Target: Imm61 family immunity protein from Mycolicibacterium
Target sequence: MTSPHISGQLIEWARRAGYELTPEDHSGAALFWSCPGGEIRYYIRLDAGGVLLTKAERAAEEQFELWGASIDVIERHLFGVFGWDIRSINRLPRIKTSRKIEEIADGYRITDVNAEGYRRLLDQHGSAVATARGKLSGVSVLVELSHLITVPIEKIRSSYEHPDGRPLFRV
Starting binder: MERLIRRFARLLSEMSPEDAEDVFSMFRDAFGDDIPAGPSTDEELLAVLTEEQWEELVDLMEMIR

The structures described here are computed, and so are the verdicts: a variant counts as better or worse because of its predicted interface, not because anyone has measured its affinity.

## Glu18→Trp, Met26→Trp, Ile64→Tyr

The Glu18→Trp, Met26→Trp, Ile64→Tyr variant is predicted to bind the target far worse than the starting design, which remains the reference. In the reference, Glu18 and Met26 sit on helix 2, where Glu18 forms a salt bridge with the target's Lys96 and Met26 packs against its Arg99 and Lys100. Ile64, in the C-terminal loop, also rests on Arg99. With the three aromatics in place, no interface is predicted with confidence, so their contacts cannot be read. Losing the negative charge of Glu18 opposite a lysine may contribute, but the three changes cannot be separated.

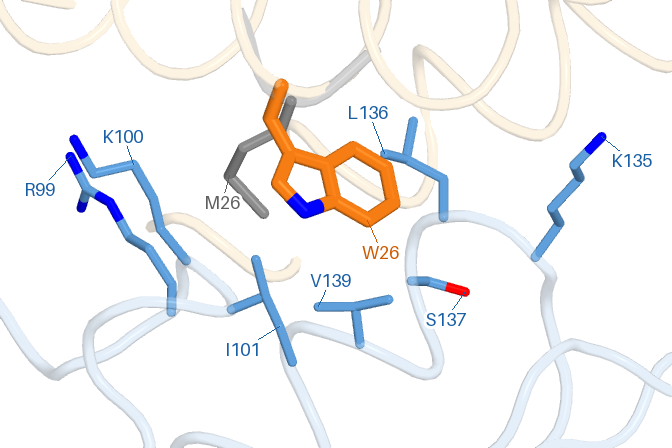
Met26→Trp laid onto the earlier design's pose, with the old side chain in gray, the new one in orange and target residues including Arg99, Lys100 and Leu136 in blue. Dashes in these pictures mark polar contacts in a single prediction; some don't hold up in repeat predictions, and the text doesn't count them.

## Leu60→Phe

The predicted grip of the Leu60→Phe variant on the target tightens greatly, and this variant becomes the reference. Position 60 is on helix 4, facing the target helix that begins near Leu136. Leu60 packs on Leu136 alone; Phe60 keeps that contact and adds the target's Ser137 and Ser140. The likely reason is size: the larger aromatic ring covers more of the target's surface. Elsewhere, the binder's Glu56 loses its hydrogen bond to the backbone of the target's Lys135, so the gain comes despite a weakened neighbor.

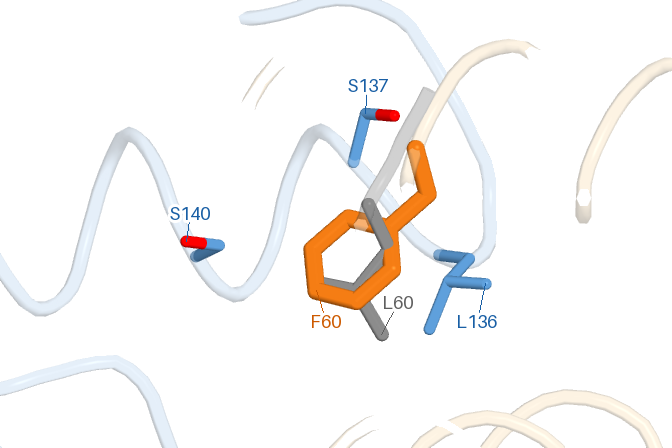
Leu60→Phe beside the target's Leu136, Ser137 and Ser140.

## Glu56→Asp

It is Glu56→Asp whose consequences for binding are reported here: predicted binding holds at about the same level, and the reference is unchanged. Glu56, on helix 4, only brushes the target's Gly134 to Ser137 in the reference. Asp56 engages them properly, packing on Gly134 and Leu136 while its side chain hydrogen-bonds to the backbone of Lys135, Leu136 and Ser137 and to the Ser137 side chain. The shorter acid seems to suit this spot, yet the binder's Phe27 loses its packing on Leu136, which may offset the benefit.

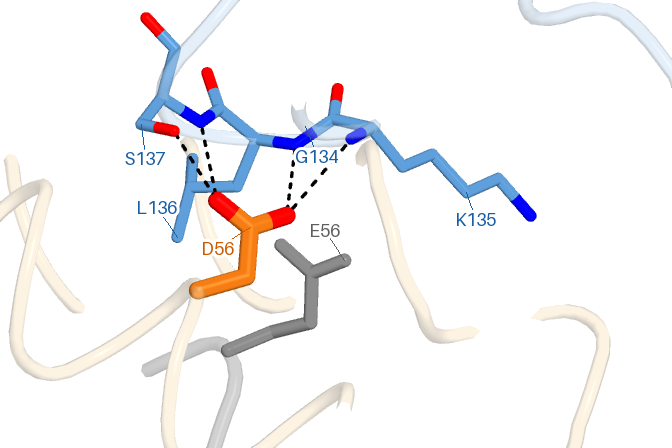
Glu56→Asp beside the target's Gly134, Lys135, Leu136 and Ser137.

## Asp22→Gln, Phe60→Tyr, Ile64→Trp

The Asp22→Gln, Phe60→Tyr, Ile64→Trp variant is expected to bind the target far worse, so the reference stays. Asp22, on helix 2, forms salt bridges with the target's Lys96, Arg99 and Lys100; Gln22 has no steady contact. Tyr60 keeps all the packing of Phe60 and adds a hydrogen bond to the target's Ser140, and Trp64 packs on Arg99, which Ile64 barely meets. The binder's Glu18 and Asp19 also lose their salt bridges. Losing several charge pairs at once may explain part of the drop, but no single change can be blamed.

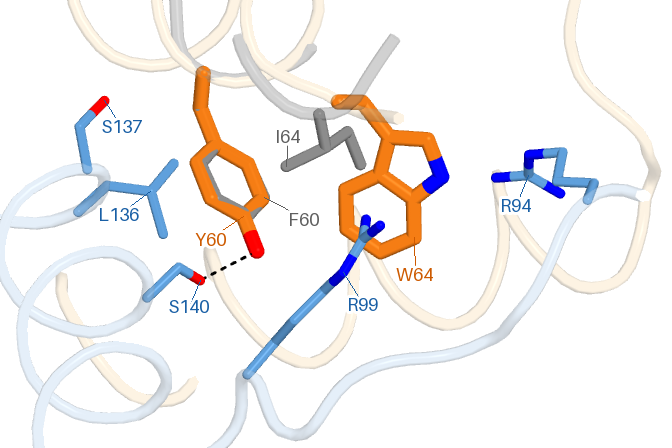
Phe60→Tyr and Ile64→Trp beside the target's Arg94, Arg99, Leu136, Ser137 and Ser140.

## Glu56→Asp, Glu62→Lys

The modelled grip of the Glu56→Asp, Glu62→Lys variant on the target tightens, and it becomes the reference. Asp56 again packs on the target's Gly134 and Leu136, with side-chain hydrogen bonds to the backbone from Lys135 to Ser137 and to the Ser137 side chain. Position 62, also on helix 4, has no steady target contact as either Glu or Lys. Since Glu56→Asp alone merely held level against this same reference, Lys62 appears to matter in this pairing, but the contacts do not show how.

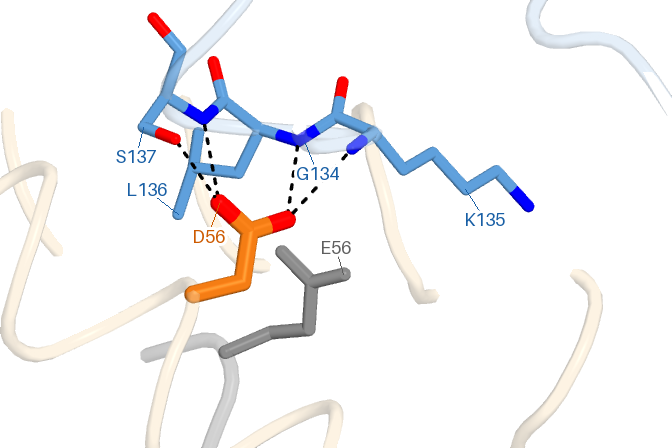
Glu56→Asp beside the target's Gly134, Lys135, Leu136 and Ser137.

## Asp19→Asn, Met26→Arg, Phe31→Met

It is Asp19→Asn, Met26→Arg and Phe31→Met whose consequences for binding are reported here: predicted binding worsens greatly, and the reference stands. All three positions are on helix 2. Asn19 gives up the salt bridge that Asp19 makes with the target's Arg99. Arg26 still packs on the target's Lys100 but now lies close to Arg99, losing the contacts Met26 has with Arg99 and Leu136. Met31 keeps Lys135 and drops Leu136. Repulsion between like charges at position 26 is a plausible cause, though the changes came together.

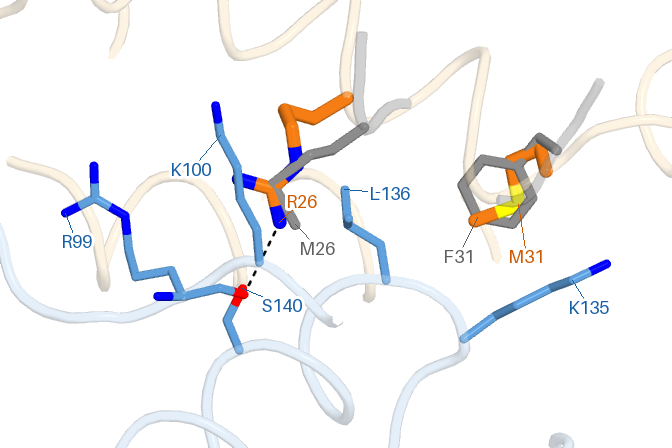
Met26→Arg and Phe31→Met beside target residues including Arg99, Lys100, Lys135 and Leu136.

## Glu14→Ser, Asp19→Tyr, Phe31→Leu

The Glu14→Ser, Asp19→Tyr, Phe31→Leu variant is predicted to bind the target far worse, and the reference is kept. Glu14, on helix 1, has only a marginal contact with the target's Arg94. On helix 2, Asp19 pairs with Arg99, while Phe31 packs on Lys135 and Leu136. The model settles on no reliable interface for the variant, so none of the replacements can be assessed by its contacts. Tyr19 cannot supply the negative charge that Asp19 offers to Arg99, which may be part of the problem.

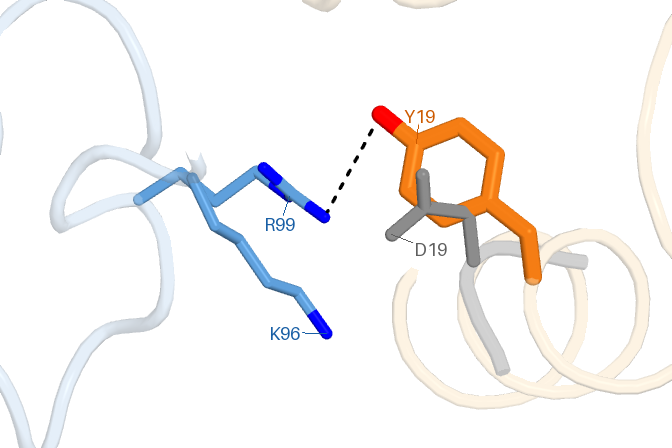
Asp19→Tyr beside the target's Lys96 and Arg99.

## Asp56→Phe, Arg65→Met

The computed grip of the Asp56→Phe, Arg65→Met variant on the target loosens greatly; the reference does not change. Asp56, on helix 4, holds the target's 134 to 137 stretch through packing and side-chain hydrogen bonds. Arg65, at the end of the C-terminal loop, packs on the target's Trp84. Neither new side chain has a trustworthy placement. Phe56 has no polar group to replace the hydrogen bonds of Asp56, a likely cost, but the share due to Met65 is unknown.

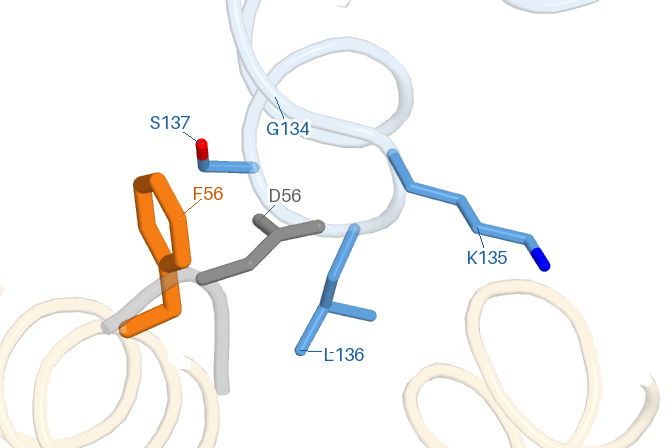
Asp56→Phe beside the target's Gly134, Lys135, Leu136 and Ser137.

## Glu18→Asp, Phe27→Ala, Gly38→Asp

It is Glu18→Asp, Phe27→Ala and Gly38→Asp whose consequences for binding are reported here: predicted binding improves, and the variant becomes the reference. None of these positions holds the target firmly beforehand. On helix 2, Glu18 has no steady contact and Phe27 only grazes the target's Leu136; Gly38 lies in a loop away from the target. Afterward, Asp18 comes marginally near Lys96, Ala27 still grazes Leu136 and Asp38 touches nothing. Nearby, the binder's Leu57 gains packing on Leu136 while Phe31 loses Lys135. These small shifts do not explain the improvement.

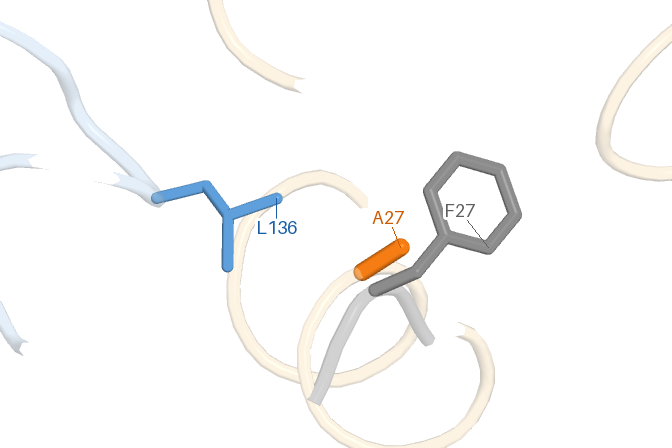
Phe27→Ala beside the target's Leu136.

## Ala27→Leu, Asp56→Tyr, Phe60→Val

The Ala27→Leu, Asp56→Tyr, Phe60→Val variant is expected to bind the target far worse, so the reference remains. Ala27 makes only slight contact with the target's Leu136, but the two helix 4 positions carry real weight: Asp56 hydrogen-bonds along residues 135 to 137, and Phe60 packs on Arg99, Leu136, Ser137 and Ser140. No dependable interface is predicted after the changes. Val60 is much smaller than Phe60 and probably covers less of the target, though the combination hides each change's share.

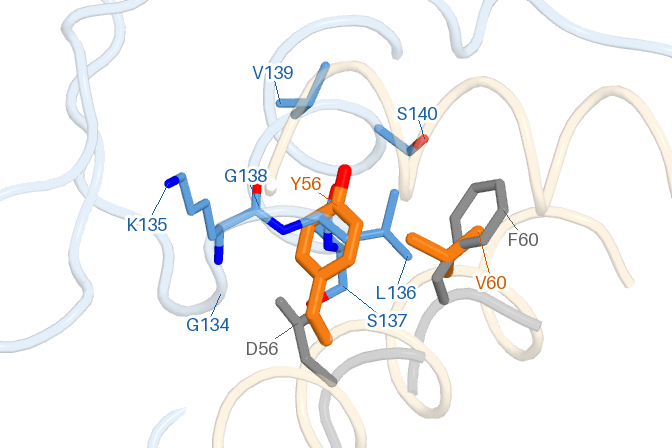
Asp56→Tyr and Phe60→Val laid onto the earlier design's pose, beside target residues including Lys135, Leu136, Ser137 and Ser140.

## Glu14→Met, Pro17→Asp, Met61→Ala

The predicted grip of the Glu14→Met, Pro17→Asp, Met61→Ala variant on the target tightens, and it becomes the reference. Met14, on helix 1, has the same marginal contact with the target's Arg94 as Glu14 had. Position 17 on helix 2 and position 61 on helix 4 have no steady target contact before or after. The binder's Ile64 gains a backbone hydrogen bond to Arg94, while Leu57 loses its packing on Leu136. The contacts leave the improvement largely unexplained, and it belongs to the three changes jointly.

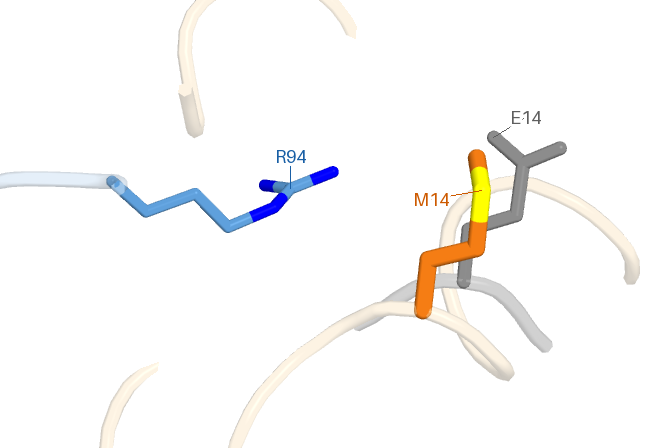
Glu14→Met beside the target's Arg94.

## Asp22→Glu, Ala30→Gly, Phe60→Met

It is Asp22→Glu, Ala30→Gly and Phe60→Met whose consequences for binding are reported here: predicted binding worsens, and the reference stays. On helix 2, Glu22 preserves every contact of Asp22, including the salt bridges with the target's Lys96, Arg99 and Lys100. Gly30 loses the backbone hydrogen bond to Lys135 and nearly all of Ala30's packing on Lys135 and Leu136. On helix 4, Met60 gives up Arg99 and Ser140. Reduced packing at positions 30 and 60 is the likelier cause, but the two are not separated.

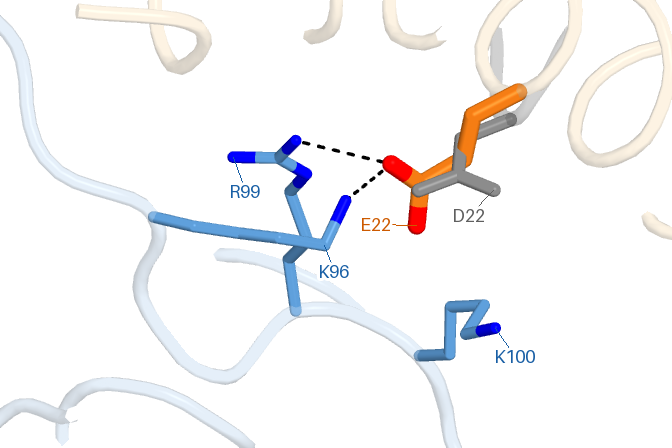
Asp22→Glu beside the target's Lys96, Arg99 and Lys100.

## Asp34→Thr, Asp59→Glu, Met63→Leu

The Asp34→Thr, Asp59→Glu, Met63→Leu variant is predicted to bind the target about as well, and the reference is retained. Asp34, at the end of helix 2, forms a salt bridge with the target's Lys135, which Thr34 barely meets. On helix 4, residue 59 grazes Ser137 as either acid, and Leu63 touches Ser140 and Val141 more lightly than Met63 does. The binder's Asp33 picks up a salt bridge with Lys135, and this neighboring negative charge may compensate for the one lost.

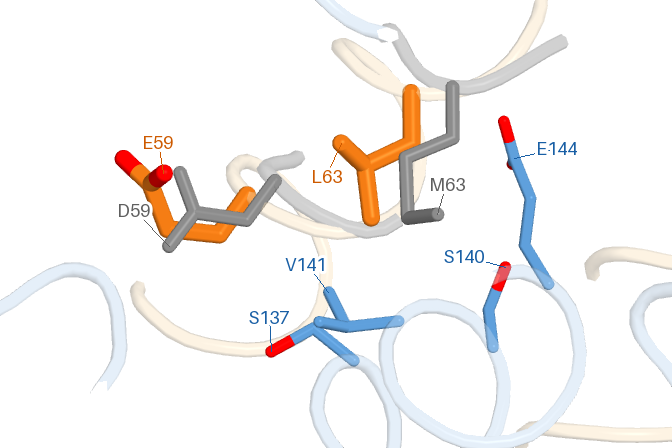
Met63→Leu and Asp59→Glu beside the target's Ser137, Ser140, Val141 and Glu144.

## Asp56→Pro, Met63→Phe

The modelled grip of the Asp56→Pro, Met63→Phe variant on the target loosens greatly, leaving the reference in place. Both positions are on helix 4. Pro56 barely meets the target's Lys135 and Leu136, and all the hydrogen bonds of Asp56 are gone. Phe63 still packs on Ser140 and Val141, as Met63 does. The contacts therefore point toward position 56, where proline's side chain has no polar group to offer, although the pair was not tested apart.

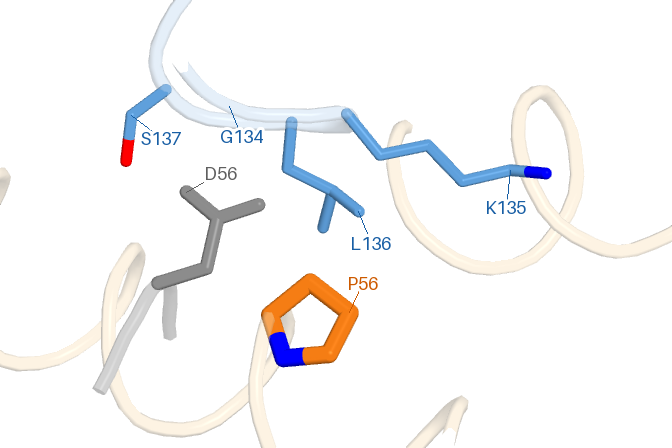
Asp56→Pro beside the target's Gly134, Lys135, Leu136 and Ser137.

## Phe60→Leu

It is Phe60→Leu whose consequences for binding are reported here: predicted binding holds, and the reference is unchanged. Leu60 keeps the packing on the target's Leu136 and Ser137 but loses Arg99 and Ser140. In exchange, the binder's Leu57 packs on Leu136, Asp18 pairs with Lys96 and Arg65 forms a salt bridge with Glu144. These gains may offset the smaller side chain. The reverse change helped greatly in the starting design, so the value of Phe60 seems to depend on its surroundings.

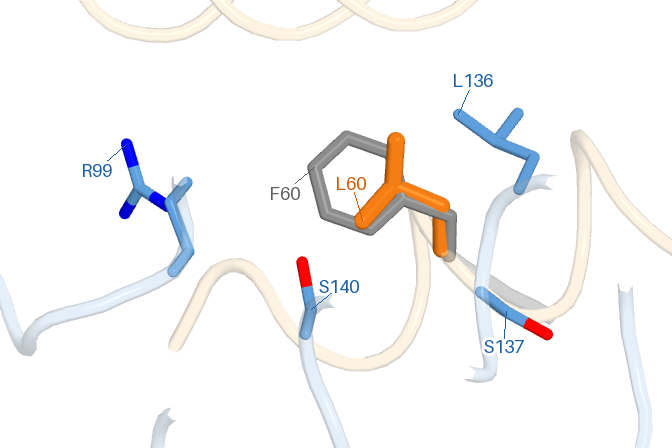
Phe60→Leu beside the target's Arg99, Leu136, Ser137 and Ser140.

## Asp22→Gln

The Asp22→Gln variant is predicted to bind the target about as well, and the reference stays. Asp22, on helix 2, forms salt bridges with the target's Lys96, Arg99 and Lys100; Gln22 retains only a hydrogen bond to Arg99. The binder's Met26 also loses its packing on Leu136. A polar side chain that can still bond to Arg99 may be enough here, with other acids such as Asp19 nearby.

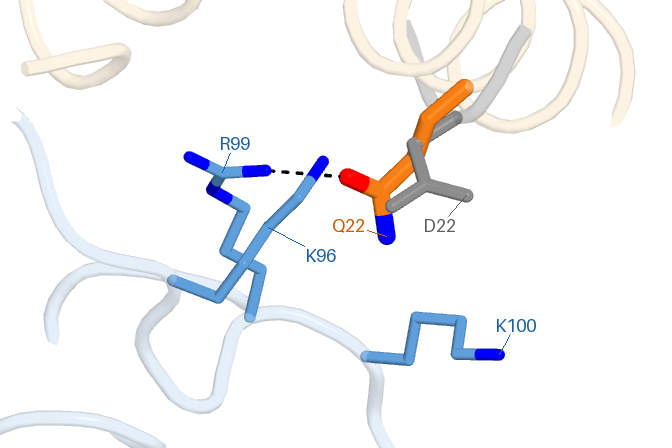
Asp22→Gln beside the target's Lys96, Arg99 and Lys100.

## Arg65→Glu

The computed grip of the Arg65→Glu variant on the target loosens, and the reference is kept. Arg65, in the C-terminal loop, packs on the target's Trp84. Glu65 leaves that tryptophan and only skims Arg94, while the binder's Phe60 loses its packing on Arg99. With a single change, the result can be assigned to position 65: the shorter glutamate probably cannot replace arginine's cover over Trp84.

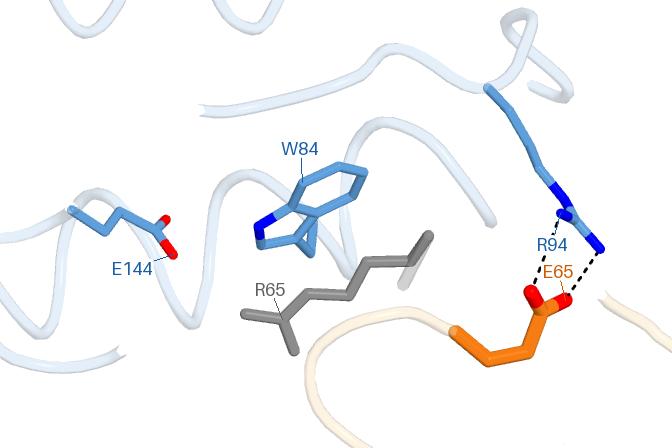
Arg65→Glu beside the target's Trp84, Arg94 and Glu144.

## Phe60→His

It is Phe60→His whose consequences for binding are reported here: predicted binding holds, and the reference does not change. On helix 4, His60 still packs on the target's Leu136 and Ser137, gives up Arg99, and exchanges its packing on Ser140 for a hydrogen bond. The binder's Asp22 loses its salt bridge with Arg99, while Asp19 gains one with Lys96 and Arg65 gains one with Glu144. A smaller, more polar ring appears workable here.

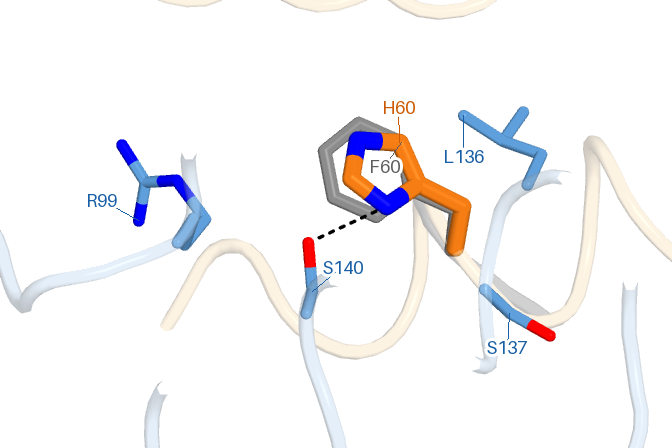
Phe60→His beside the target's Arg99, Leu136, Ser137 and Ser140.

## The final design

The best design overall is the Glu14→Met, Pro17→Asp, Met61→Ala variant, which also carries the earlier accepted changes and is predicted to bind far better than the starting design.

Final binder: MERLIRRFARLLSMMSDDDAEDVFSMARDAFGDDIPADPSTDEELLAVLTEEQWEDLVDFAKMIR

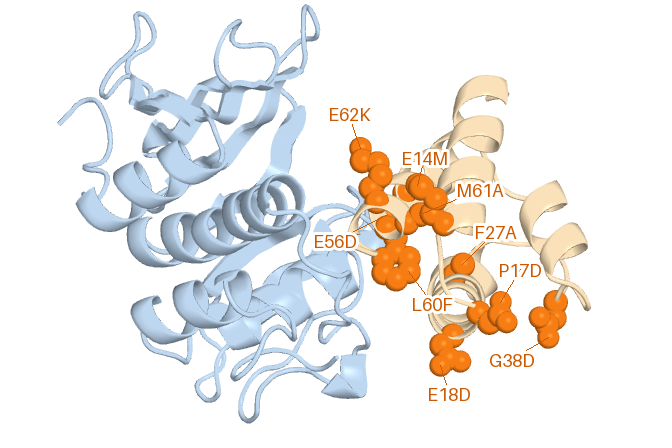
The whole final complex, with the target in pale blue, the binder in pale orange and the side chains that differ from the start as orange spheres.

## What this target wants from a binder

The predictions favor a binder that sets acids on helix 2 against the target's basic patch of Lys96, Arg99 and Lys100. Asp19 and Asp22 fill that role. Asp22 is not indispensable, since Gln alone holds level; both replacements of Asp19 came in much weaker combinations. Asp34 serves Lys135 in the same way, though Thr was tolerated alongside other changes.

Between these acids, the predictions favor side chains that pack: Met26 on Arg99, Lys100 and Leu136, and Phe31 on Leu136. Ala30 adds a backbone hydrogen bond to Lys135. Every replacement at these three positions came in a weaker combination, so the evidence for each is suggestive only.

On helix 4, position 56 calls for a short acid that can hydrogen-bond along residues 135 to 137. Asp and Glu score alike when swapped alone, but Phe, Tyr and Pro all appear in much weaker variants. Position 60 wants a side chain that packs on Leu136 and Ser137; Phe is a sound choice, with Leu and His level in the final design. Met63 covers Ser140 and Val141, and Leu looks acceptable there. In the C-terminal loop, Ile64 rests on Arg99, and Arg65 should stay over Trp84, because Glu alone weakens the prediction.

What to avoid is a positive charge facing Arg99, the loss of hydrogen bonding at position 56, and several simultaneous changes to contact residues. Some predicted gains also arose at positions with little or no target contact, such as 62, 38 and 17, and the contacts do not say why.